# Editing a nanobody against L-rhamnose mutarotase

The target is L-rhamnose mutarotase from Christensenella.

Target sequence: MAKKRYMMVNELKPEHVEDYKRLHKTCMETKFNGQPQAMWDSGATETLVYIYKNFSIVYIETELELDEVFERLGKTHSNEIWQEEANPWFAVPTTFDGAQEAQYLEKIFDSTQMMNGEFNEF

Starting nanobody, numbered sequentially along the chain: QVQLVQSGGGLVQAGGSLRLSCAASVRDFSDYIMGWYRQAPGKQRELVADILRKGRTYYADSGKGRFTISRDNAKNTVYLQMNRLKPEDTAVYYCHAFRFSREVDEAWGQGTQVTVSS

In silico complex, binder last:
């Protein structure tokens, strides 16, 4: 069973970094409380979001292709209200609604993959 | 502070129609996601419909095709038009207003009884 790991980055408007953090940290106490379940239902078995300066860094694990995850997520009501709120906070359009290619981070090292003899597959 | 005042419920025969109204006391009504929820006796409150800030709508399966949510931003009012009503639609209906902010900006209406007789 192939687990795939993706790392993405999106640039936020600097004045909206705190809004973005607050949405994620408080979502379970608001109307946005459906988003963790919507991610699971879409096939993202893990989703972690980190902030560095004004960049959102998103880690996703899935057994699906990432485009399939985002297509499923984009059909959910939870994600529709989430994106309507958060989309204005990004400096450039995001791909989380399934419209555009993700901003993938390049993987340049994977110790498990290398110990398994797969070190030429980057 | 958001206050929501509902009107328009009542008793109706199966197959009939009702229109619920909810007037909001707010400055920036267009910034709110407005919605309708319902709660039947012994059941949890469930979402019926949302209307987003830009006017896009969502309907739960129980009312899809029969219910229409709309908003009039000039009157600070949201509506739920309910057609082809069924006894299963009998519930207390609640208007809901939500705006994301540093503190939760959320309000519920007082509730409106809708009773659908067979």
């Amino acid at each position: 069973m192939a687990k795939k790991r993706y790392m993405m980055v999106n640039e936020l408007k600097p004045e909206h970094v705190e809004d973005y953090k607050r949405l994620h940290k408080t979502c379970m106490e608001t109307k946005f409380n459906g988003q963790p379940q919507a991610m699971w239902d879409s096939g993202a078995t893990e989703t972690l979001v980190y902030i560095y300066k004004n960049f959102s860094i998103v880690y996703i694990e899935t057994e699906l292709e990432l485009d399939e995850v985002f297509e499923r997520l984009g059909k959910t009501h939870s994600n529709e209200i989430w994106q309507e709120e958060a989309n204005p906070w990004f400096a450039v359009p995001t791909t989380f609604d399934g419209a555009q290619e993700a901003q993938y981070l390049e993987k340049i090292f994977d110790s498990t993959q290398m110990m398994n003899g797969e070190f030429n597959e980057f | 502070q958001v206050q929501l005042v509902q009107s328009g419920g009542g008793l109706v025969q199966a197959g009939g129609s009702l229109r619920l109204s909810c007037a909001a006391s707010v400055r920036d009504f267009s910034d709110y996601i407005m919605g309708w929820y319902r709660q039947a006796p012994g059941k949890q409150r469930e979402l019926v419909a949302d209307i987003l800030r830009k006017g896009r709508t969502y309907y739960a399966d129980s009312g899809k095709g029969r219910f229409t949510i709309s908003r009039d931003n000039a009157k600070n009012t949201v509506y739920l038009q309910m057609n082809r009503l069924k006894p299963e639609d009998t519930a207390v209906y609640y208007c809901h207003a939500f705006r994301f902010s540093r503190e939760v900006d959320e309000a519920w209406g007082q509730g409106t009884q809708v009773t659908v007789s067979s």

Every structure and binding outcome here is a computational prediction rather than a measurement.

## I33F

How does I33F alter the way the binder recognises the target? Predicted recognition improves. In CDR1, Ile33 packs against the target's Lys31 and Ile81, and phenylalanine keeps both partners. Its broader ring may cover their hydrocarbon surfaces more fully. This candidate becomes the current lead.

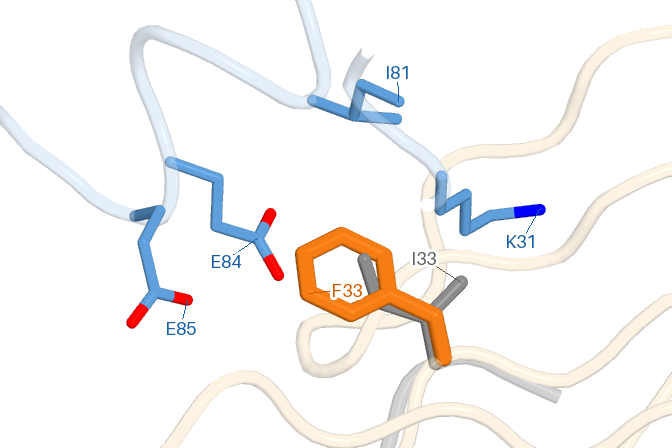
I33F near target Lys31, Ile81, Glu84 and Glu85, with the old side chain gray, the new one orange and target residues blue. Each close-up shows one of several predicted models, with close polar atoms joined by dashes; the text goes by what most predictions agree on, which may be fewer bonds.

## F98W

How does F98W fare against the current lead? It is predicted to fare far worse. Phe98, in CDR3, rests on a target loop at Thr30, Lys31 and Phe32. With tryptophan, no reliable bound arrangement emerges, perhaps because the larger ring cannot fit there. Phe98 stays.

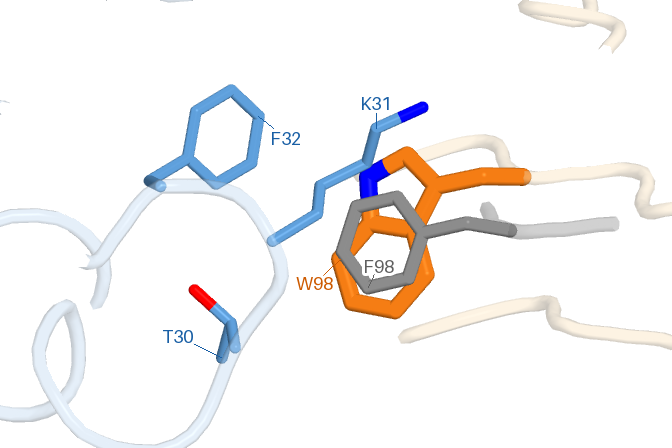
F98W beside target Thr30, Lys31 and Phe32.

## K54S

How does the K54S candidate bind? More tightly than the current lead, the prediction says. Lys54, in CDR2, only grazes the target's Glu84, despite their opposite charges. Serine hydrogen-bonds to that glutamate through both backbone and side chain, so a short hydroxyl seems better placed than a long, flexible amine. K54S joins I33F in the current lead.

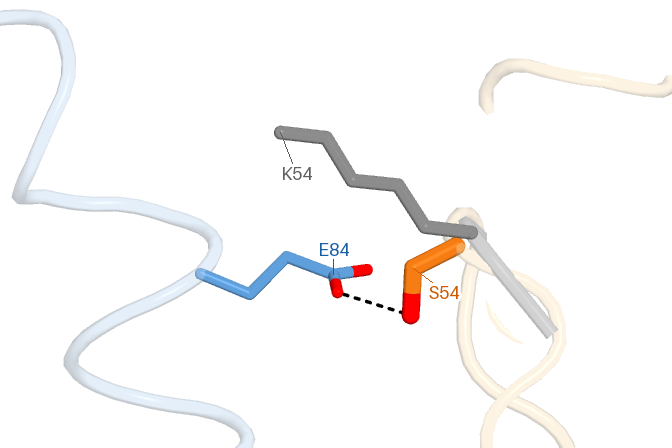
K54S beside target Glu84.

## F98S

Does F98S bind more tightly or more loosely? Far more loosely, by prediction. Serine removes the ring that lies against the target's Thr30, Lys31 and Phe32, and the binder cannot be placed with confidence. With both a larger and a smaller residue rejected, this site probably needs a closely fitting nonpolar group.

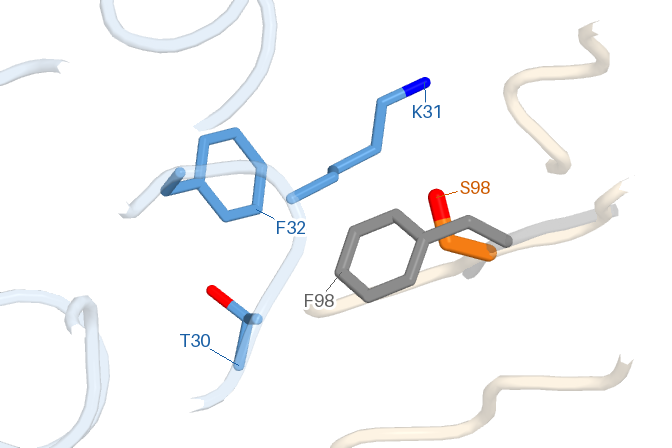
F98S beside target Thr30, Lys31 and Phe32.

## S54V

Would swapping the current lead for S54V improve our hit? No, it is a predicted setback. Valine still touches the target's Glu84, but serine's hydrogen bonds are gone. A carboxylate presumably gains more from a nearby donor than from methyl groups, and Ser54 stays.

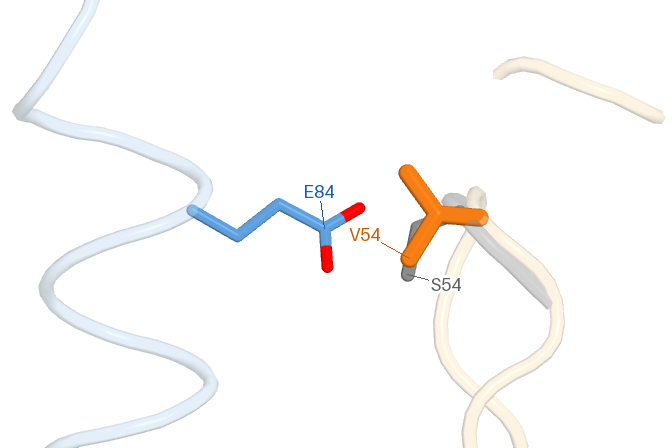
S54V beside target Glu84.

## R56K

What's the verdict on R56K? Neutral, with predicted binding about unchanged. Arg56, in CDR2, lies against the target's Glu80 and forms a salt bridge with it. Lysine keeps the positive charge but scarcely reaches the glutamate, which suggests that this particular bridge adds little. The current lead keeps arginine.

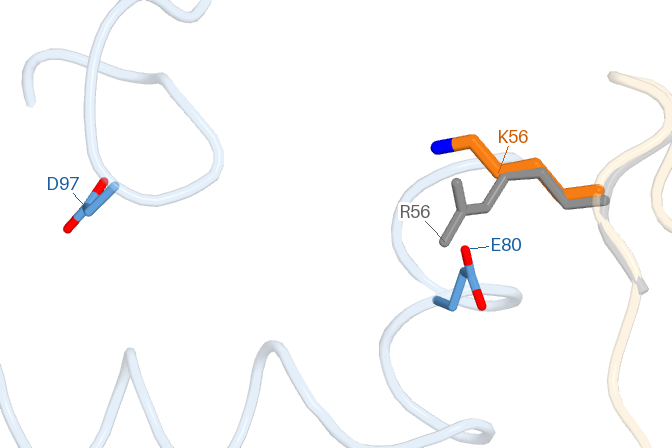
R56K with target Glu80 and Asp97.

## F100L

What does F100L do to recognition? It worsens sharply in the prediction. Phe100, in CDR3, nestles among the target's Arg22, Leu23, Phe32, Glu85 and Trp89. Leucine is also hydrophobic, yet yields no dependable model of the complex. The pocket may need the size and flat face of a phenyl ring, so Phe100 stays.

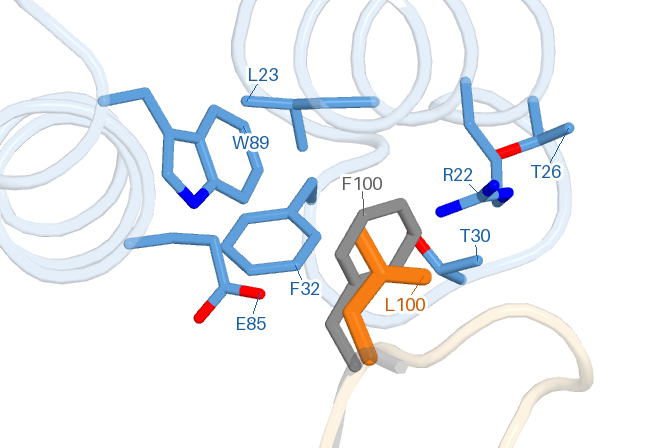
F100L among target Arg22, Leu23, Phe32, Glu85 and Trp89.

## F100Y

And how does F100Y fare? Far worse than the current lead, as modelled. Tyrosine keeps phenylalanine's packing partners, adds the target's Thr30, and hydrogen-bonds to Thr26 and the backbone of Arg22 and Leu23. Elsewhere, the binder's Arg56 stops packing against Glu80.

These contacts do not readily explain so large a drop. Possibly, accommodating the hydroxyl costs more than its hydrogen bonds repay.

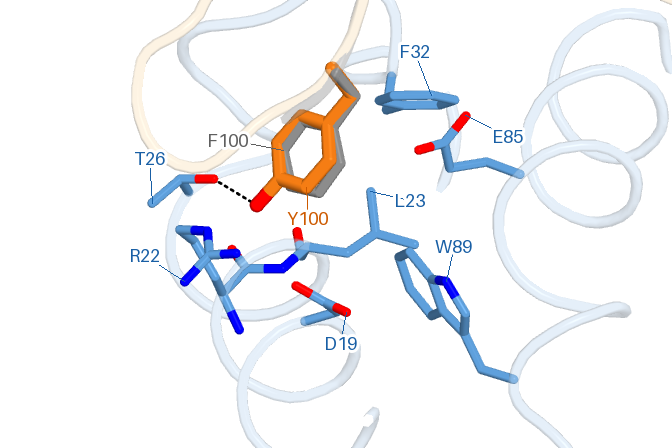
F100Y among target Arg22, Leu23, Thr26, Phe32, Glu85 and Trp89.

## Y58Q

How well does Y58Q bind? It is expected to bind much more weakly than the current lead. Tyr58, in CDR2, leans on the target's His77, and glutamine leaves the binder without a credible docked position. A flexible amide is probably a poor substitute for one ring against another.

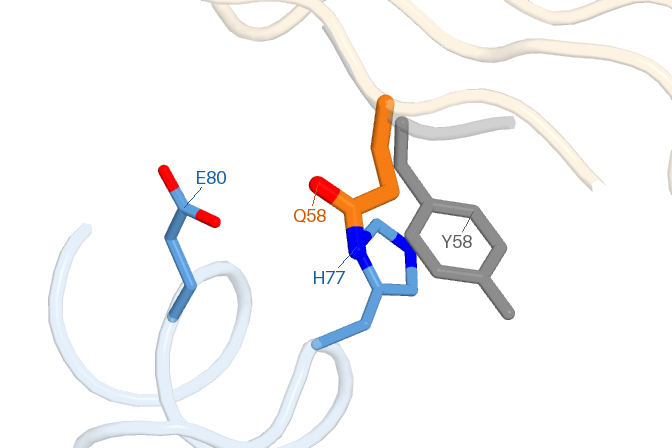
Y58Q beside target His77 and Glu80.

## S101G

Is binding tighter or looser with S101G? Tighter, in the computed result. Ser101, in CDR3, hydrogen-bonds to the target's Arg22 through its backbone, so glycine can keep that bond. The binder's neighbouring Arg102 now gains its own backbone hydrogen bond to Arg22. Glycine's flexibility may let the loop settle more favorably. The current lead now carries I33F/K54S/S101G.

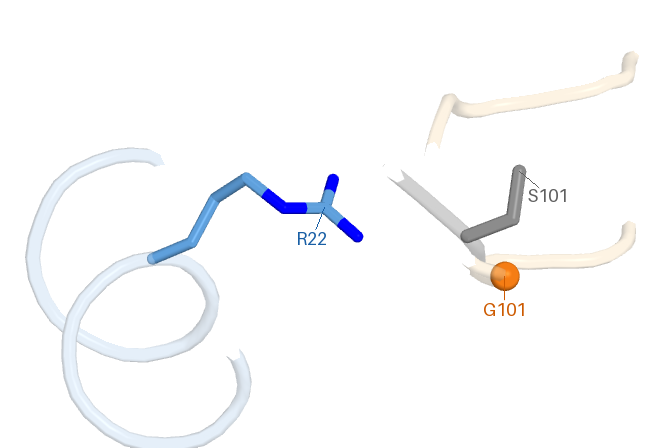
S101G beside target Arg22.

## Y58V

Would Y58V be a step up? No, the prediction makes it a step back. Valine still touches the target's His77, and the binder's framework Leu47 now does too, while Arg56 loses its packing against Glu80. Small aliphatic surfaces seem to replace the tyrosine ring only in part. Tyr58 stays.

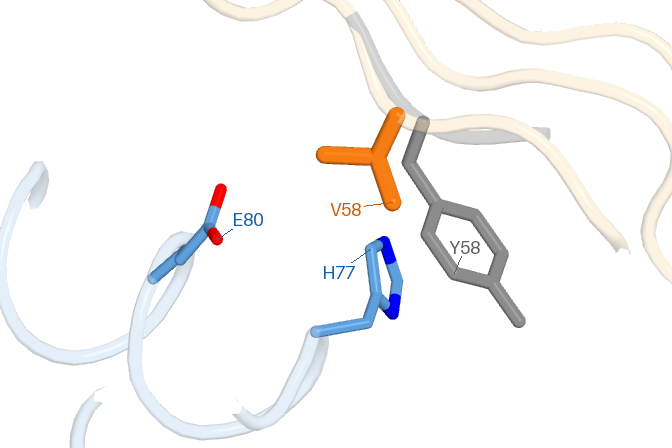
Y58V beside target His77 and Glu80.

## Y58T

What should we make of Y58T? It is strongly unfavorable, with much weaker predicted binding. Threonine retains contact with the target's His77 and adds a hydrogen bond to Glu80. It resembles valine in shape yet fares worse, hinting that nonpolar surface matters more here than an extra polar bond.

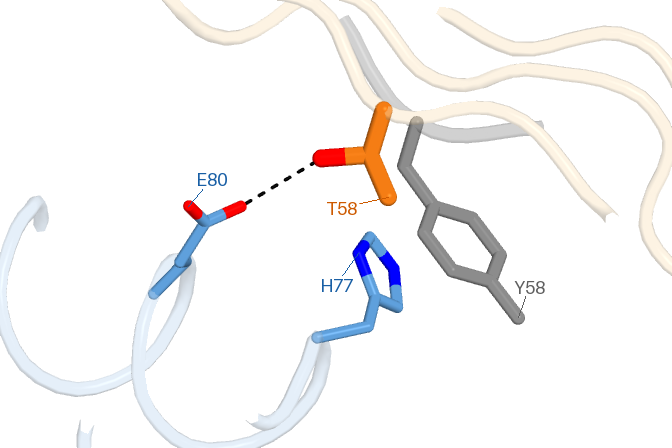
Y58T beside target His77 and Glu80.

## Y58K

How does Y58K change recognition? Modelled recognition is far worse. Lysine, like tyrosine, packs against the target's His77, so the contacts alone do not explain the loss. Every replacement tried here lacks an aromatic ring, which is the likeliest common cause.

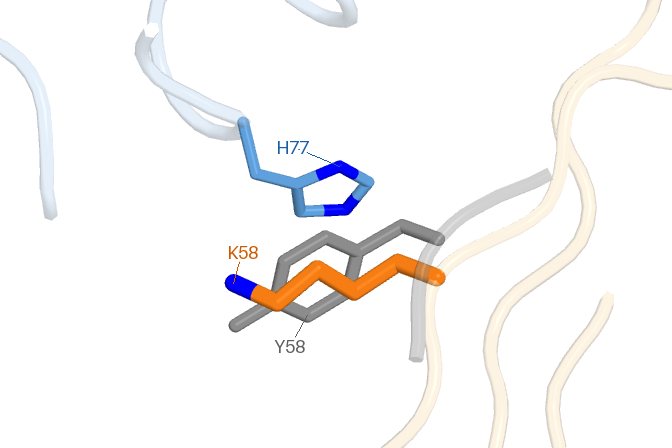
Y58K beside target His77.

## L52F

How does L52F compare with the current lead? It is predicted to fare worse. In CDR2, leucine and phenylalanine both sit against the target's Glu80, Ile81 and Glu84. With phenylalanine, the binder's Leu47 reaches His77, but its Arg53 loses both packing and a salt bridge with Glu84. The added bulk may disturb that neighbour, and Leu52 stays.

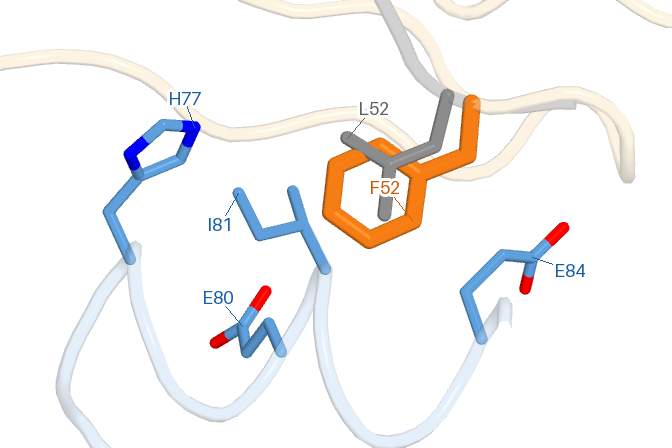
L52F among target His77, Glu80, Ile81 and Glu84.

## R102Y

How does the R102Y candidate bind? More weakly than the current lead, by prediction. Tyrosine preserves the backbone hydrogen bond from this CDR3 position to the target's Arg22, but gives up arginine's salt bridge with Asp19. The missing charge pair plausibly accounts for the decline, and Arg102 stays.

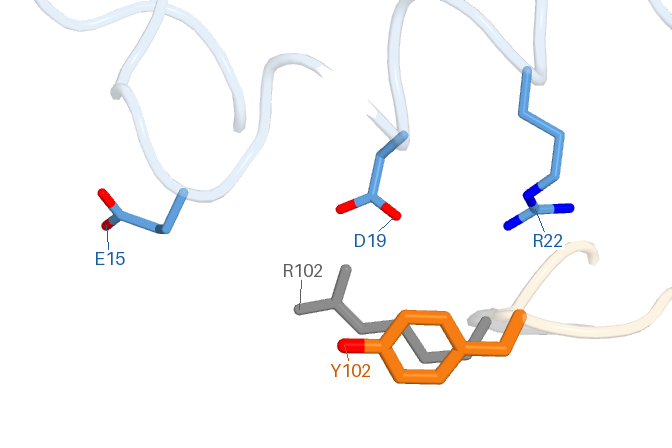
R102Y near target Glu15, Asp19 and Arg22.

## F100S

Does F100S tighten or loosen binding? It loosens predicted binding greatly. Serine hydrogen-bonds to the target's Glu85 but gives up all of phenylalanine's packing, and the binder's Arg102 loses its backbone bond to Arg22. Taken with leucine and tyrosine, this suggests a pocket that wants a full aromatic ring with no polar addition.

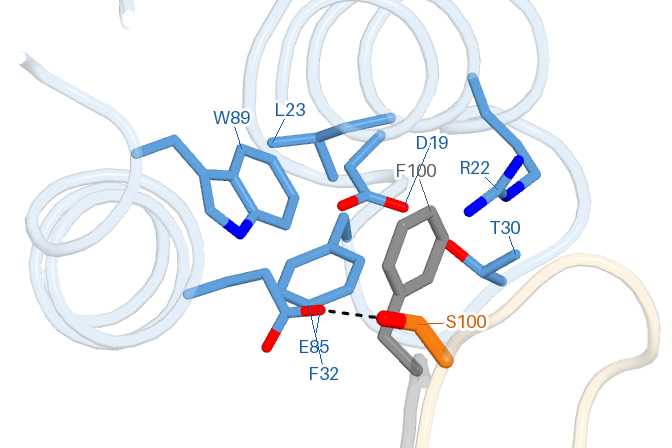
F100S among target Arg22, Leu23, Phe32, Glu85 and Trp89.

## I33F/K54S/S101G

Which candidate comes out best overall? It is I33F/K54S/S101G, predicted to bind far better than the starting nanobody, with a confidently modelled interface.

Final sequence: QVQLVQSGGGLVQAGGSLRLSCAASVRDFSDYFMGWYRQAPGKQRELVADILRSGRTYYADSGKGRFTISRDNAKNTVYLQMNRLKPEDTAVYYCHAFRFGREVDEAWGQGTQVTVSS

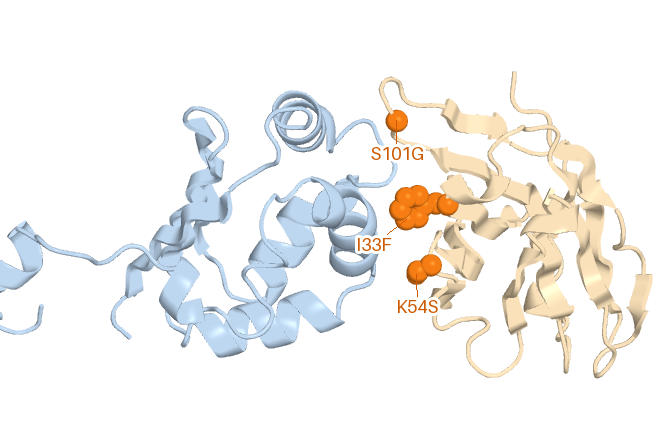
The final complex, with the target pale blue, the binder pale orange and the side chains changed by I33F/K54S/S101G as orange spheres.

So what does this target want from a binder? Above all, the predictions favor well-fitted aromatic rings: Phe100 in the pocket lined by the target's Leu23, Phe32 and Trp89, Phe98 on the Thr30 to Phe32 loop, and Tyr58 against His77. They also prefer phenylalanine at binder position 33, against Lys31 and Ile81, and leucine at 52.

Around those rings, they favor a short hydrogen-bond donor at 54 for the target's Glu84, glycine at 101 where the backbone meets Arg22, and arginine at 102 for Asp19. Position 56 accepts arginine or lysine. The binder's Tyr37 and Asp50 engage Lys31, and its Arg53 pairs with Glu84 and Glu85, though these positions were never varied.

The predictions argue against resizing the side chains at 98 and 100, adding bulk at 52, removing the ring at 58, and trading close nonpolar packing for extra hydrogen bonds.